# A minibinder against the UPF0102 protein ILP22_09495

Our target is ILP22_09495, a UPF0102 family protein from Oscillospiraceae, and the sequence we work with may be just one domain of it. The site lies mainly along its C-terminal strand and tail, with help from a nearby helix and neighboring strands. Every structure and binding effect here is a computed prediction, and none is an experimental finding.

Here is the target: MNKYGYGTSGSGGMNELSRRDLGGKGEDAVCSYIEKYGYRVIARNFICPRGEIDIIAENDDTVAFIEVKSRKENCVVSGIDSVGSTKKKRIIRTAAWYSYRYPLEKQPRFDIAEVILKNDIPAAIRYYKGAFDMTDCGIMLSFR

And here is the starting binder: MDPLLSREEVEARVAQAEENMKKYPEIAEKELSRMSEEERKAKKELYEKRVEKYLKHKKKEIAYVKRLVKR

Co-folded model of the target and the binder:
Amino acid sequence: MNKYGYGTSGSGGMNELSRRDLGGKGEDAVCSYIEKYGYRVIARNFICPRGEIDIIAENDDTVAFIEVKSRKENCVVSGIDSVGSTKKKRIIRTAAWYSYRYPLEKQPRFDIAEVILKNDIPAAIRYYKGAFDMTDCGIMLSFR
Amino acid sequence: MDPLLSREEVEARVAQAEENMKKYPEIAEKELSRMSEEERKAKKELYEKRVEKYLKHKKKEIAYVKRLVKR
Repeated sequence: MNKYGYGTSGSGGMNELSRRDLGGKGEDAVCSYIEKYGYRVIARNFICPRGEIDIIAENDDTVAFIEVKSRKENCVVSGIDSVGSTKKKRIIRTAAWYSYRYPLEKQPRFDIAEVILKNDIPAAIRYYKGAFDMTDCGIMLSFR
Repeated sequence: MDPLLSREEVEARVAQAEENMKKYPEIAEKELSRMSEEERKAKKELYEKRVEKYLKHKKKEIAYVKRLVKR
């Protein structure tokens, strides 16, 4: 089946799992990963009118707002640039909305967790602390 | 836990963090200047503490990022 084909596209069955299924496995893996490093998950799939945040977690001094990006092992785009400027701003605005309702007691941080998939299974996590910052939207989050 | 970064990636993150350290106090001042005199007096110390905490955290972030460089 070629990529110009009359239905499903892709090469060699690369379309077997939906993006949502891969995202769910990726989020589970990230939660397990950060819990090993002393984080406690506060919320998953937080949704408000401003957008959504995949994982909200905290440790002793930080509240992390985490975007999870799953990608296949052979994908070229990776790292901090895997999340576009528009998506970063949406996440920051969602965190601001969250902090208005639940004033933060700890320093906010925005992280990207990149999940590397091998055969559609999470095989590795590349975790980028502080991948972007609230100043990208010219705002301060509400906290004590 | 965090991946090693190229020298270019480290330099970009440090430069962005330094720019953010400059921007954050300006954002705080701008927010304070939009408040009534009464509200500004009530929140001035809070905003000064937020700026102080932010700058302290950002300095630690810069030091941390510099240790992520690939050989």

The binder has 71 residues and meets the target with an N-terminal loop and two helices. In each round, a script mutates the binder, and we compare the result with the running best.

## The helices and the target's tail

We begin with Y24W. On the binder's first helix, Tyr24 rests against the target's Met134, Thr135 and Met140. The predicted affinity is severely compromised. No reliable bound arrangement emerges, so we have no new contacts to inspect. Tryptophan keeps an aromatic face, but its double ring may be too bulky for the space between these methionines.

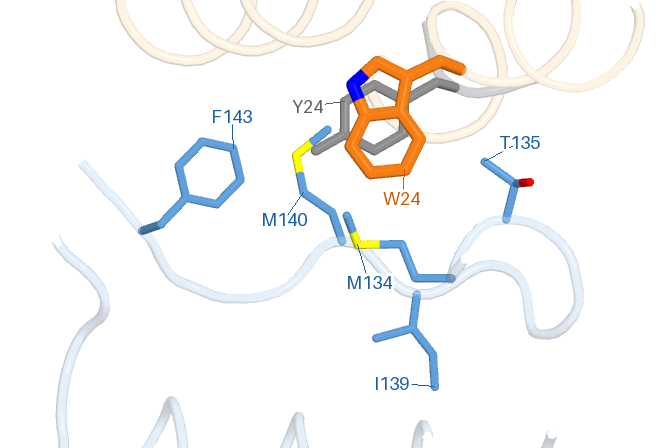
Y24W near target Met134, Thr135 and Met140, with the old side chain in gray, the new one in orange and target residues in blue. Dashes in these pictures mark polar contacts in a single prediction; a bond that most other predictions lack is treated as absent in the text.

Round two is N20Q/H57W. Asn20, on helix 1, touches target Asp133 and hydrogen-bonds to Thr135, while His57, on helix 2, leans on target Gln107. With this pair, the binder is predicted to rank below the running best. Trp57 adds a contact with target Thr62, but Gln20 keeps only Asp133, and the binder's Tyr54 loses target Met134. The longer amide may misplace the hydrogen-bonding group, though either mutation could be responsible.

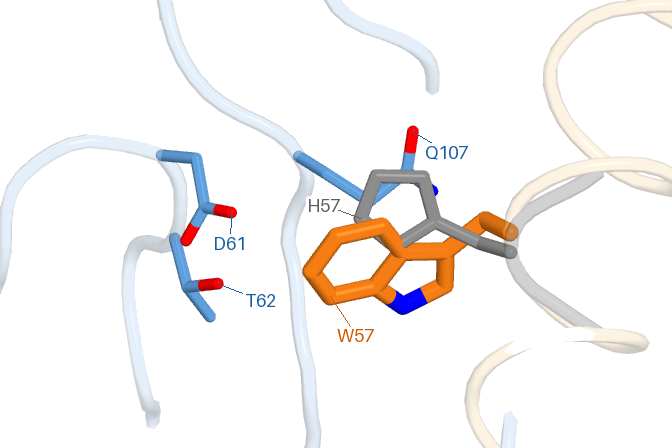
H57W beside target Asp61, Thr62 and Gln107.

Next comes A28G/Y54T. Ala28, on helix 1, touches target Met140. Tyr54, on helix 2, lies against target Asp133 and Met134 and hydrogen-bonds to the aspartate. The pair is worth a look because it sharply impairs predicted binding. The complex is too uncertain to read. Glycine tends to loosen a helix, and threonine has a hydroxyl without tyrosine's reach, so both are suspects.

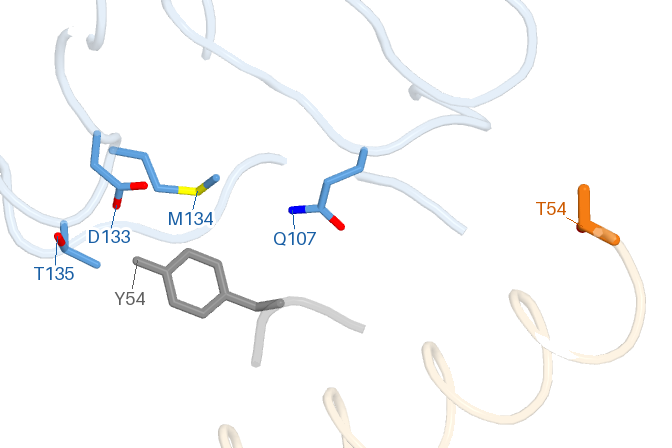
Y54T near target Asp133, Met134 and Thr135, with the variant laid onto the earlier design's pose.

In round four we have I27Q/H57L. Ile27, on helix 1, sits against target Thr135, Gly138 and Ile139, and His57 still meets target Gln107. Relative to the running best, the pair seems to disfavor complex formation in the model. Again the binder finds no dependable placement. We have put a polar group at a largely nonpolar contact and a nonpolar group beside an amide, and either mismatch might cost us.

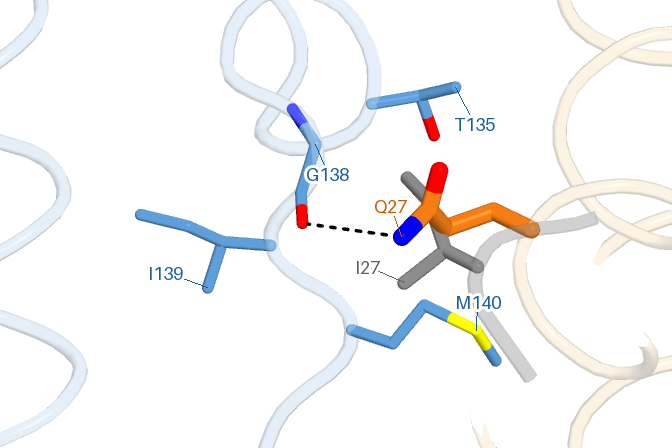
I27Q beside target Thr135, Gly138, Ile139 and Met140.

## Around Met140 and Phe143

Now take R50D. Arg50, on helix 2, lies along target Met140 and Phe143 and hydrogen-bonds to the backbone of Phe143. The predicted affinity is greatly improved. Asp50 keeps only the Phe143 contact, but the binder's Leu46 and Tyr47 now reach that ring too. A short polar side chain plausibly leaves room for the phenylalanine to settle against the helix, and that packing may be worth more than the lost hydrogen bond. We carry R50D forward.

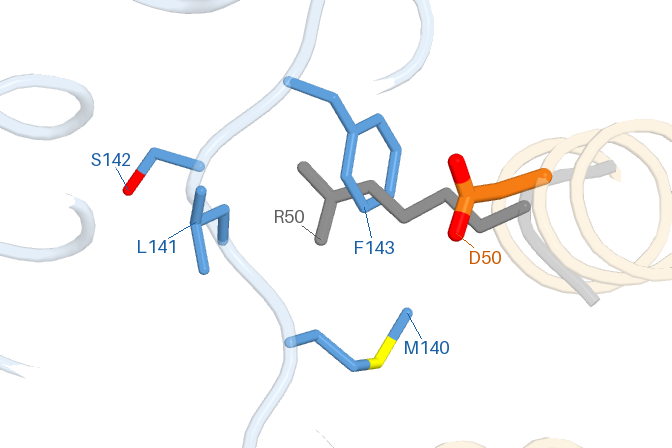
R50D next to target Met140, Ser142 and Phe143.

On that background we try Y24L/L46F. Tyr24 now contacts target Met134 and Met140, and Leu46, on helix 2, contacts target Phe143. With these mutations, the binder likely ranks far below the running best in predicted binding. No trustworthy complex forms. Leucine may fill tyrosine's place poorly, or the added ring may crowd Phe143. Keeping a contact hydrophobic does not guarantee a fit.

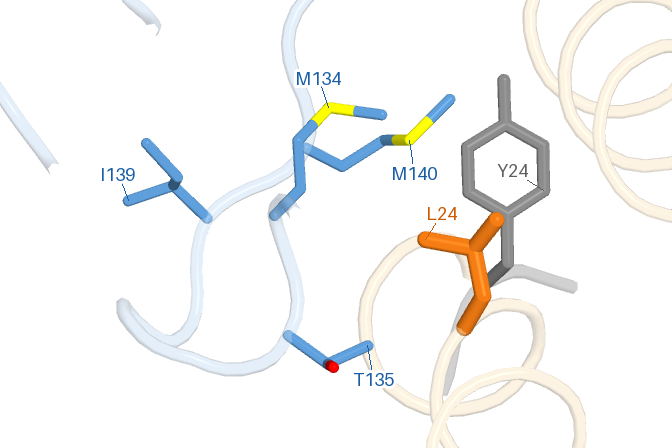
Y24L among target Met134, Thr135, Ile139 and Met140.

Round seven is I27P. At this point Ile27 touches target Thr135, Gly138, Ile139 and Met140. The mutation turns out to impair predicted binding severely, and the model cannot place the binder with confidence. Proline lacks the backbone NH that a helix needs, so it probably distorts helix 1 as well as removing isoleucine's packing surface.

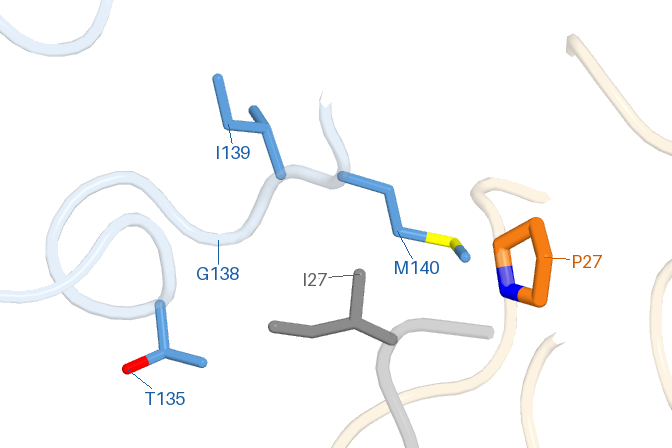
I27P near target Thr135, Gly138, Ile139 and Met140, with the variant laid onto the earlier design's pose.

## The N-terminal loop and the helix contacts

With P3N/A28G we move to the binder's loop, where Pro3 rests on target Arg126 and Tyr128, and return to Ala28 beside target Met140. Relative to the running best, the pair is predicted to disfavor the complex strongly. The binding geometry is left unresolved. Proline stiffens a loop and stacks well on aromatic rings, so both mutations may trade packing for flexibility.

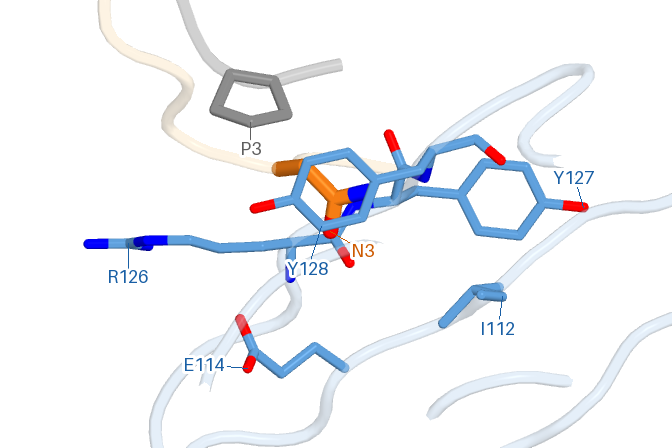
P3N near target Arg126, Tyr127 and Tyr128, with the variant laid onto the earlier design's pose.

Round nine, P3K/E31D, changes that same proline on target Arg126 and Tyr128, along with Glu31, which touches target Met140 from helix 1. The computed affinity is badly compromised, and there is no credible pose to examine. Lysine would bring a positive charge toward the arginine, while aspartate may be too short to reach the methionine. We cannot separate the two effects.

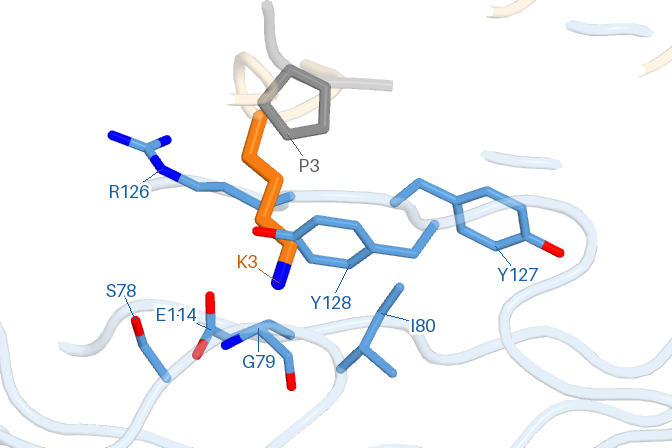
P3K near target Glu114, Arg126 and Tyr128, with the variant laid onto the earlier design's pose.

Then we have M1A/E31I. The binder's Met1 touches target Tyr37 and hydrogen-bonds through its backbone to target Tyr33, while Glu31 meets target Met140. With this pair, the binder is expected to rank below the running best. Ala1 keeps the backbone bond but loses Tyr37. Ile31 still touches Met140, which gains the binder's Asp50 as a neighbor and loses Ile27. The smaller side chain at the terminus or the shifted packing around Met140 could explain the decline.

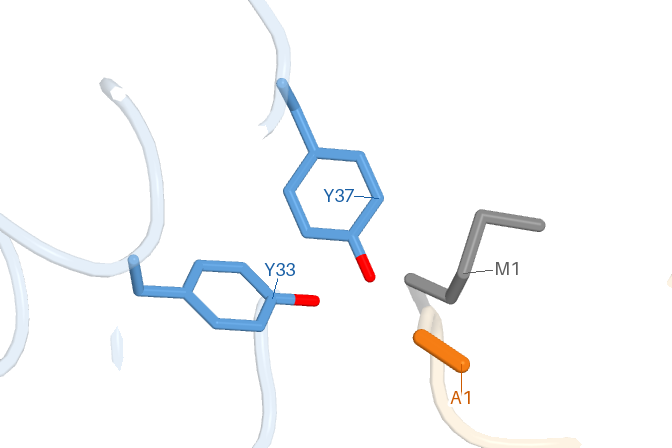
M1A beside target Tyr33 and Tyr37.

Round eleven, Y54M/E61D, falls on helix 2. Tyr54 hydrogen-bonds to target Asp133 and lies against it and Met134, whereas Glu61 only grazes target Gly130. This pair impairs predicted binding by a wide margin, and no convincing complex appears. Methionine cannot replace the hydroxyl's bond to aspartate. Since Glu61 contributes so little contact, I suspect the tyrosine, although no round changes it alone.

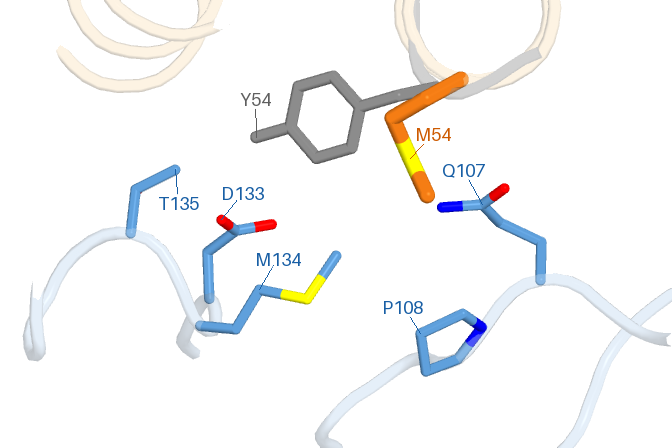
Y54M near target Asp133, Met134 and Thr135, with the variant laid onto the earlier design's pose.

Now consider M1R/P3G. The binder's Met1 engages target Tyr33 and Tyr37, and Pro3 sits on target Arg126 and Tyr128. In the model, the pair seems to disfavor complex formation heavily. Neither new residue holds a lasting contact with the target, though the binder's Asp50 picks up target Met140. A charged terminus and a flexible glycine probably let the loop drift off this aromatic surface.

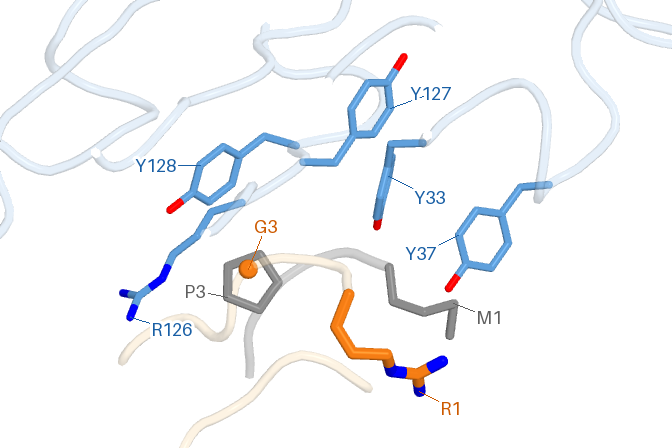
M1R/P3G near target Tyr33, Tyr37, Arg126 and Tyr128.

In D2E/D50R, we lengthen the binder's Asp2, which touches target Lys129, and restore arginine in place of Asp50, which touches target Phe143. The predicted affinity is compromised. Glu2 contacts target Tyr127 and hydrogen-bonds to the backbone of Lys129. Arg50 recovers Met140 and its backbone bond to Phe143, but the binder's Leu46 and Tyr47 lose the ring. That fits our reading of round five, with the caveat that Glu2 may also contribute.

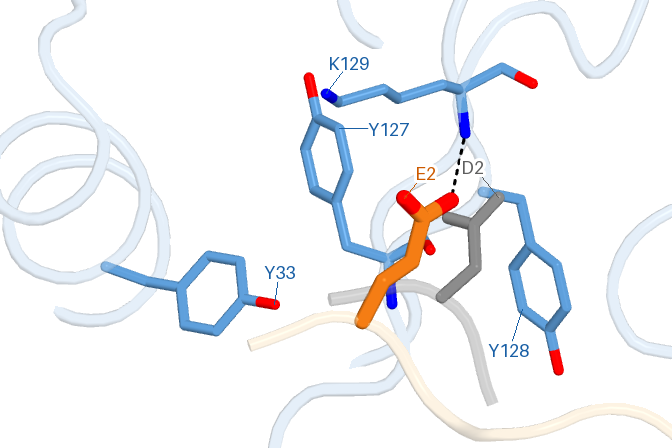
D2E beside target Tyr127, Tyr128 and Lys129.

## From Gln107 to the tail

Round fourteen is H57W on its own, replacing the histidine that leans on target Gln107. With it, the binder likely ranks far below the running best in predicted binding. Trp57 still touches Gln107, while the binder's Leu46 loses target Phe143. The large ring may shift helix 2 in this background, but the contacts hardly explain so big a drop.

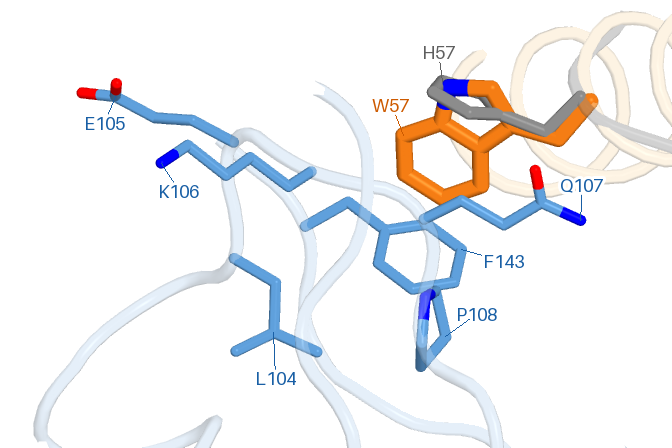
H57W near target Gln107, Pro108 and Phe143, with the old binder laid onto the new pose.

Next is N20K/D50L. In the running best, Asn20 touches target Thr135 and Asp50 touches target Phe143. The pair greatly impairs predicted binding, leaving the bound arrangement uncertain. You might expect lysine to suit the target's nearby aspartates, and leucine to suit a phenylalanine. Perhaps one or both are too large where short polar residues have been sitting.

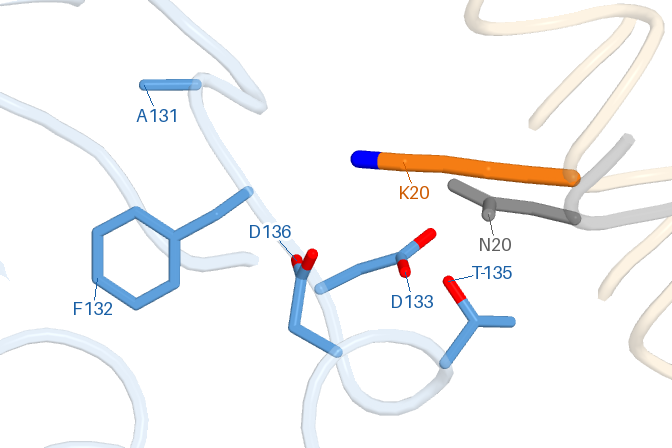
N20K near target Asp133, Thr135 and Asp136.

Round sixteen is E31Y/D50N. Glu31 rests on target Met140, and Asp50 on target Phe143. Relative to the running best, the pair is predicted to favor complex formation. Tyr31 keeps the Met140 contact and adds a hydrogen bond to its backbone, while Asn50 stays on Phe143. Tyrosine offers both a packing face and a donor, and asparagine retains aspartate's size without its charge. Either could help, and we carry both forward.

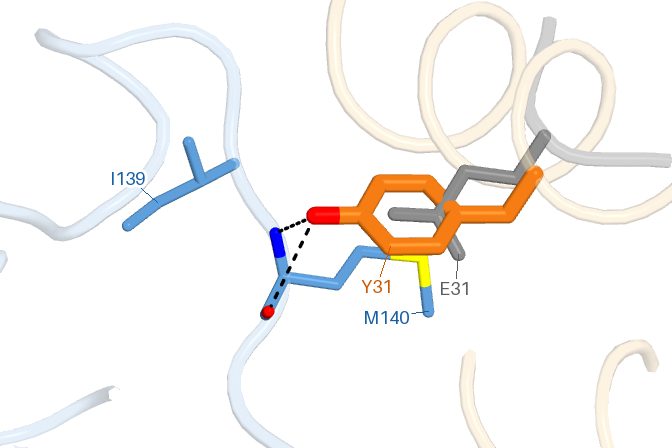
E31Y beside target Ile139 and Met140.

From there we try H57W/Y64R, both on helix 2. His57 contacts target Gln107, and Tyr64 contacts target Lys129. The predicted affinity is improved. Trp57 now spans Gln107 and Arg109, where an aromatic face may suit the arginine. Arg64 touches Lys129 and hydrogen-bonds to its backbone, despite the nearby like charge. The binder's loop also gains: Met1 reaches target Ile34 and Tyr39, and Asp2 forms a salt bridge with Lys129.

Remember that H57W alone was predicted to be very costly. Its effect may depend on Arg64 or on the newer residues at 31 and 50, or Arg64 may simply outweigh it. The pair joins the running best.

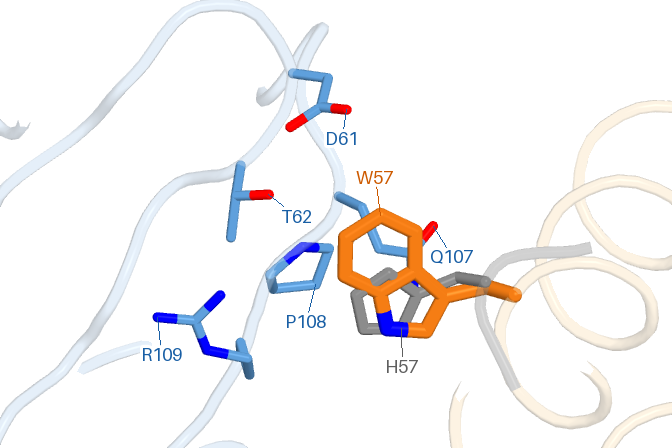
H57W beside target Thr62, Gln107 and Arg109.

Round eighteen, L46M/N50V, changes Leu46 and Asn50, both of which touch target Phe143. With this pair, the binder is expected to rank below the running best. Both new residues keep Phe143, and Met46 adds target Arg144, so the contacts do not account for the loss. Valine's branching may suit the helix poorly, or methionine may be too flexible.

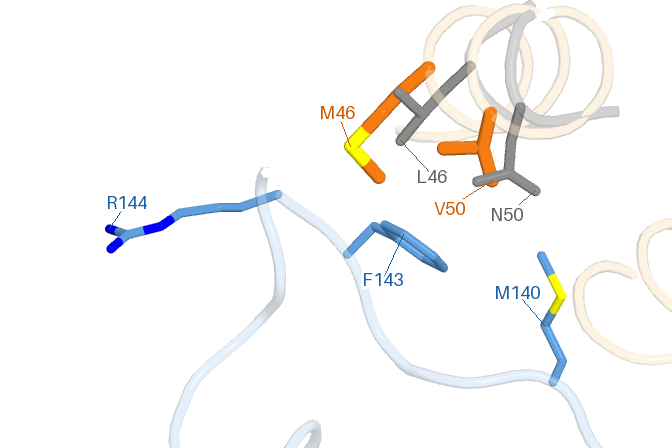
L46M/N50V near target Met140, Phe143 and Arg144.

## What this target asks of a binder

The best design overall comes from round seventeen. It differs from the start by E31Y/R50N/H57W/Y64R, is predicted to bind far better, and has a confidently modelled interface.

Here is its sequence: MDPLLSREEVEARVAQAEENMKKYPEIAEKYLSRMSEEERKAKKELYEKNVEKYLKWKKKEIARVKRLVKR

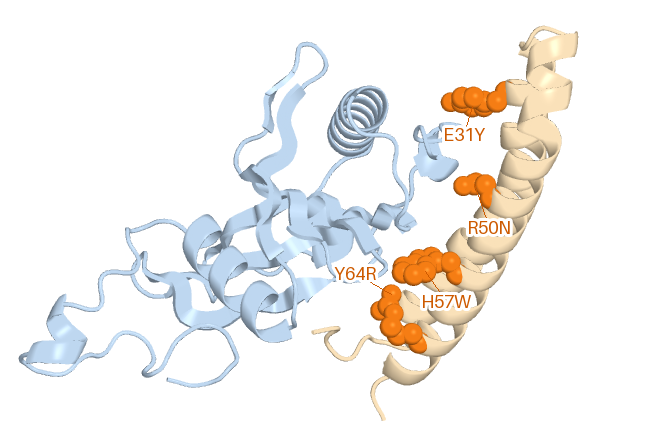
The final complex, with the target in pale blue, the binder in pale orange and side chains that differ from the start as orange spheres.

The predictions favor close packing around the target's tail. Target Met140 is surrounded by the binder's Tyr24, Ile27, Ala28, Tyr31 and Tyr47. Target Phe143 lies against binder Leu46 and Tyr47, and appears to prefer a short polar residue, aspartate or asparagine, at binder position 50.

Polar partners serve the target's acidic stretch. Binder Tyr54 and Lys58 engage Asp133, and Gln16 and Asn20 hydrogen-bond to Asp136. Nearby, binder Arg13 and Arg64 bond to the target backbone around Lys129, whose side chain pairs with binder Asp2. In the loop, the models favor methionine at position 1 and proline at position 3 against the target's tyrosines. Tryptophan at binder position 57 is favored only in the final combination.

As for what to avoid, the clearest predicted penalties come from tryptophan at binder position 24, proline at 27 and a long arginine at 50. Paired mutations also caution against glycine at 28, losing Tyr54 or Pro3, enlarging Asn20, and putting leucine or valine at 50.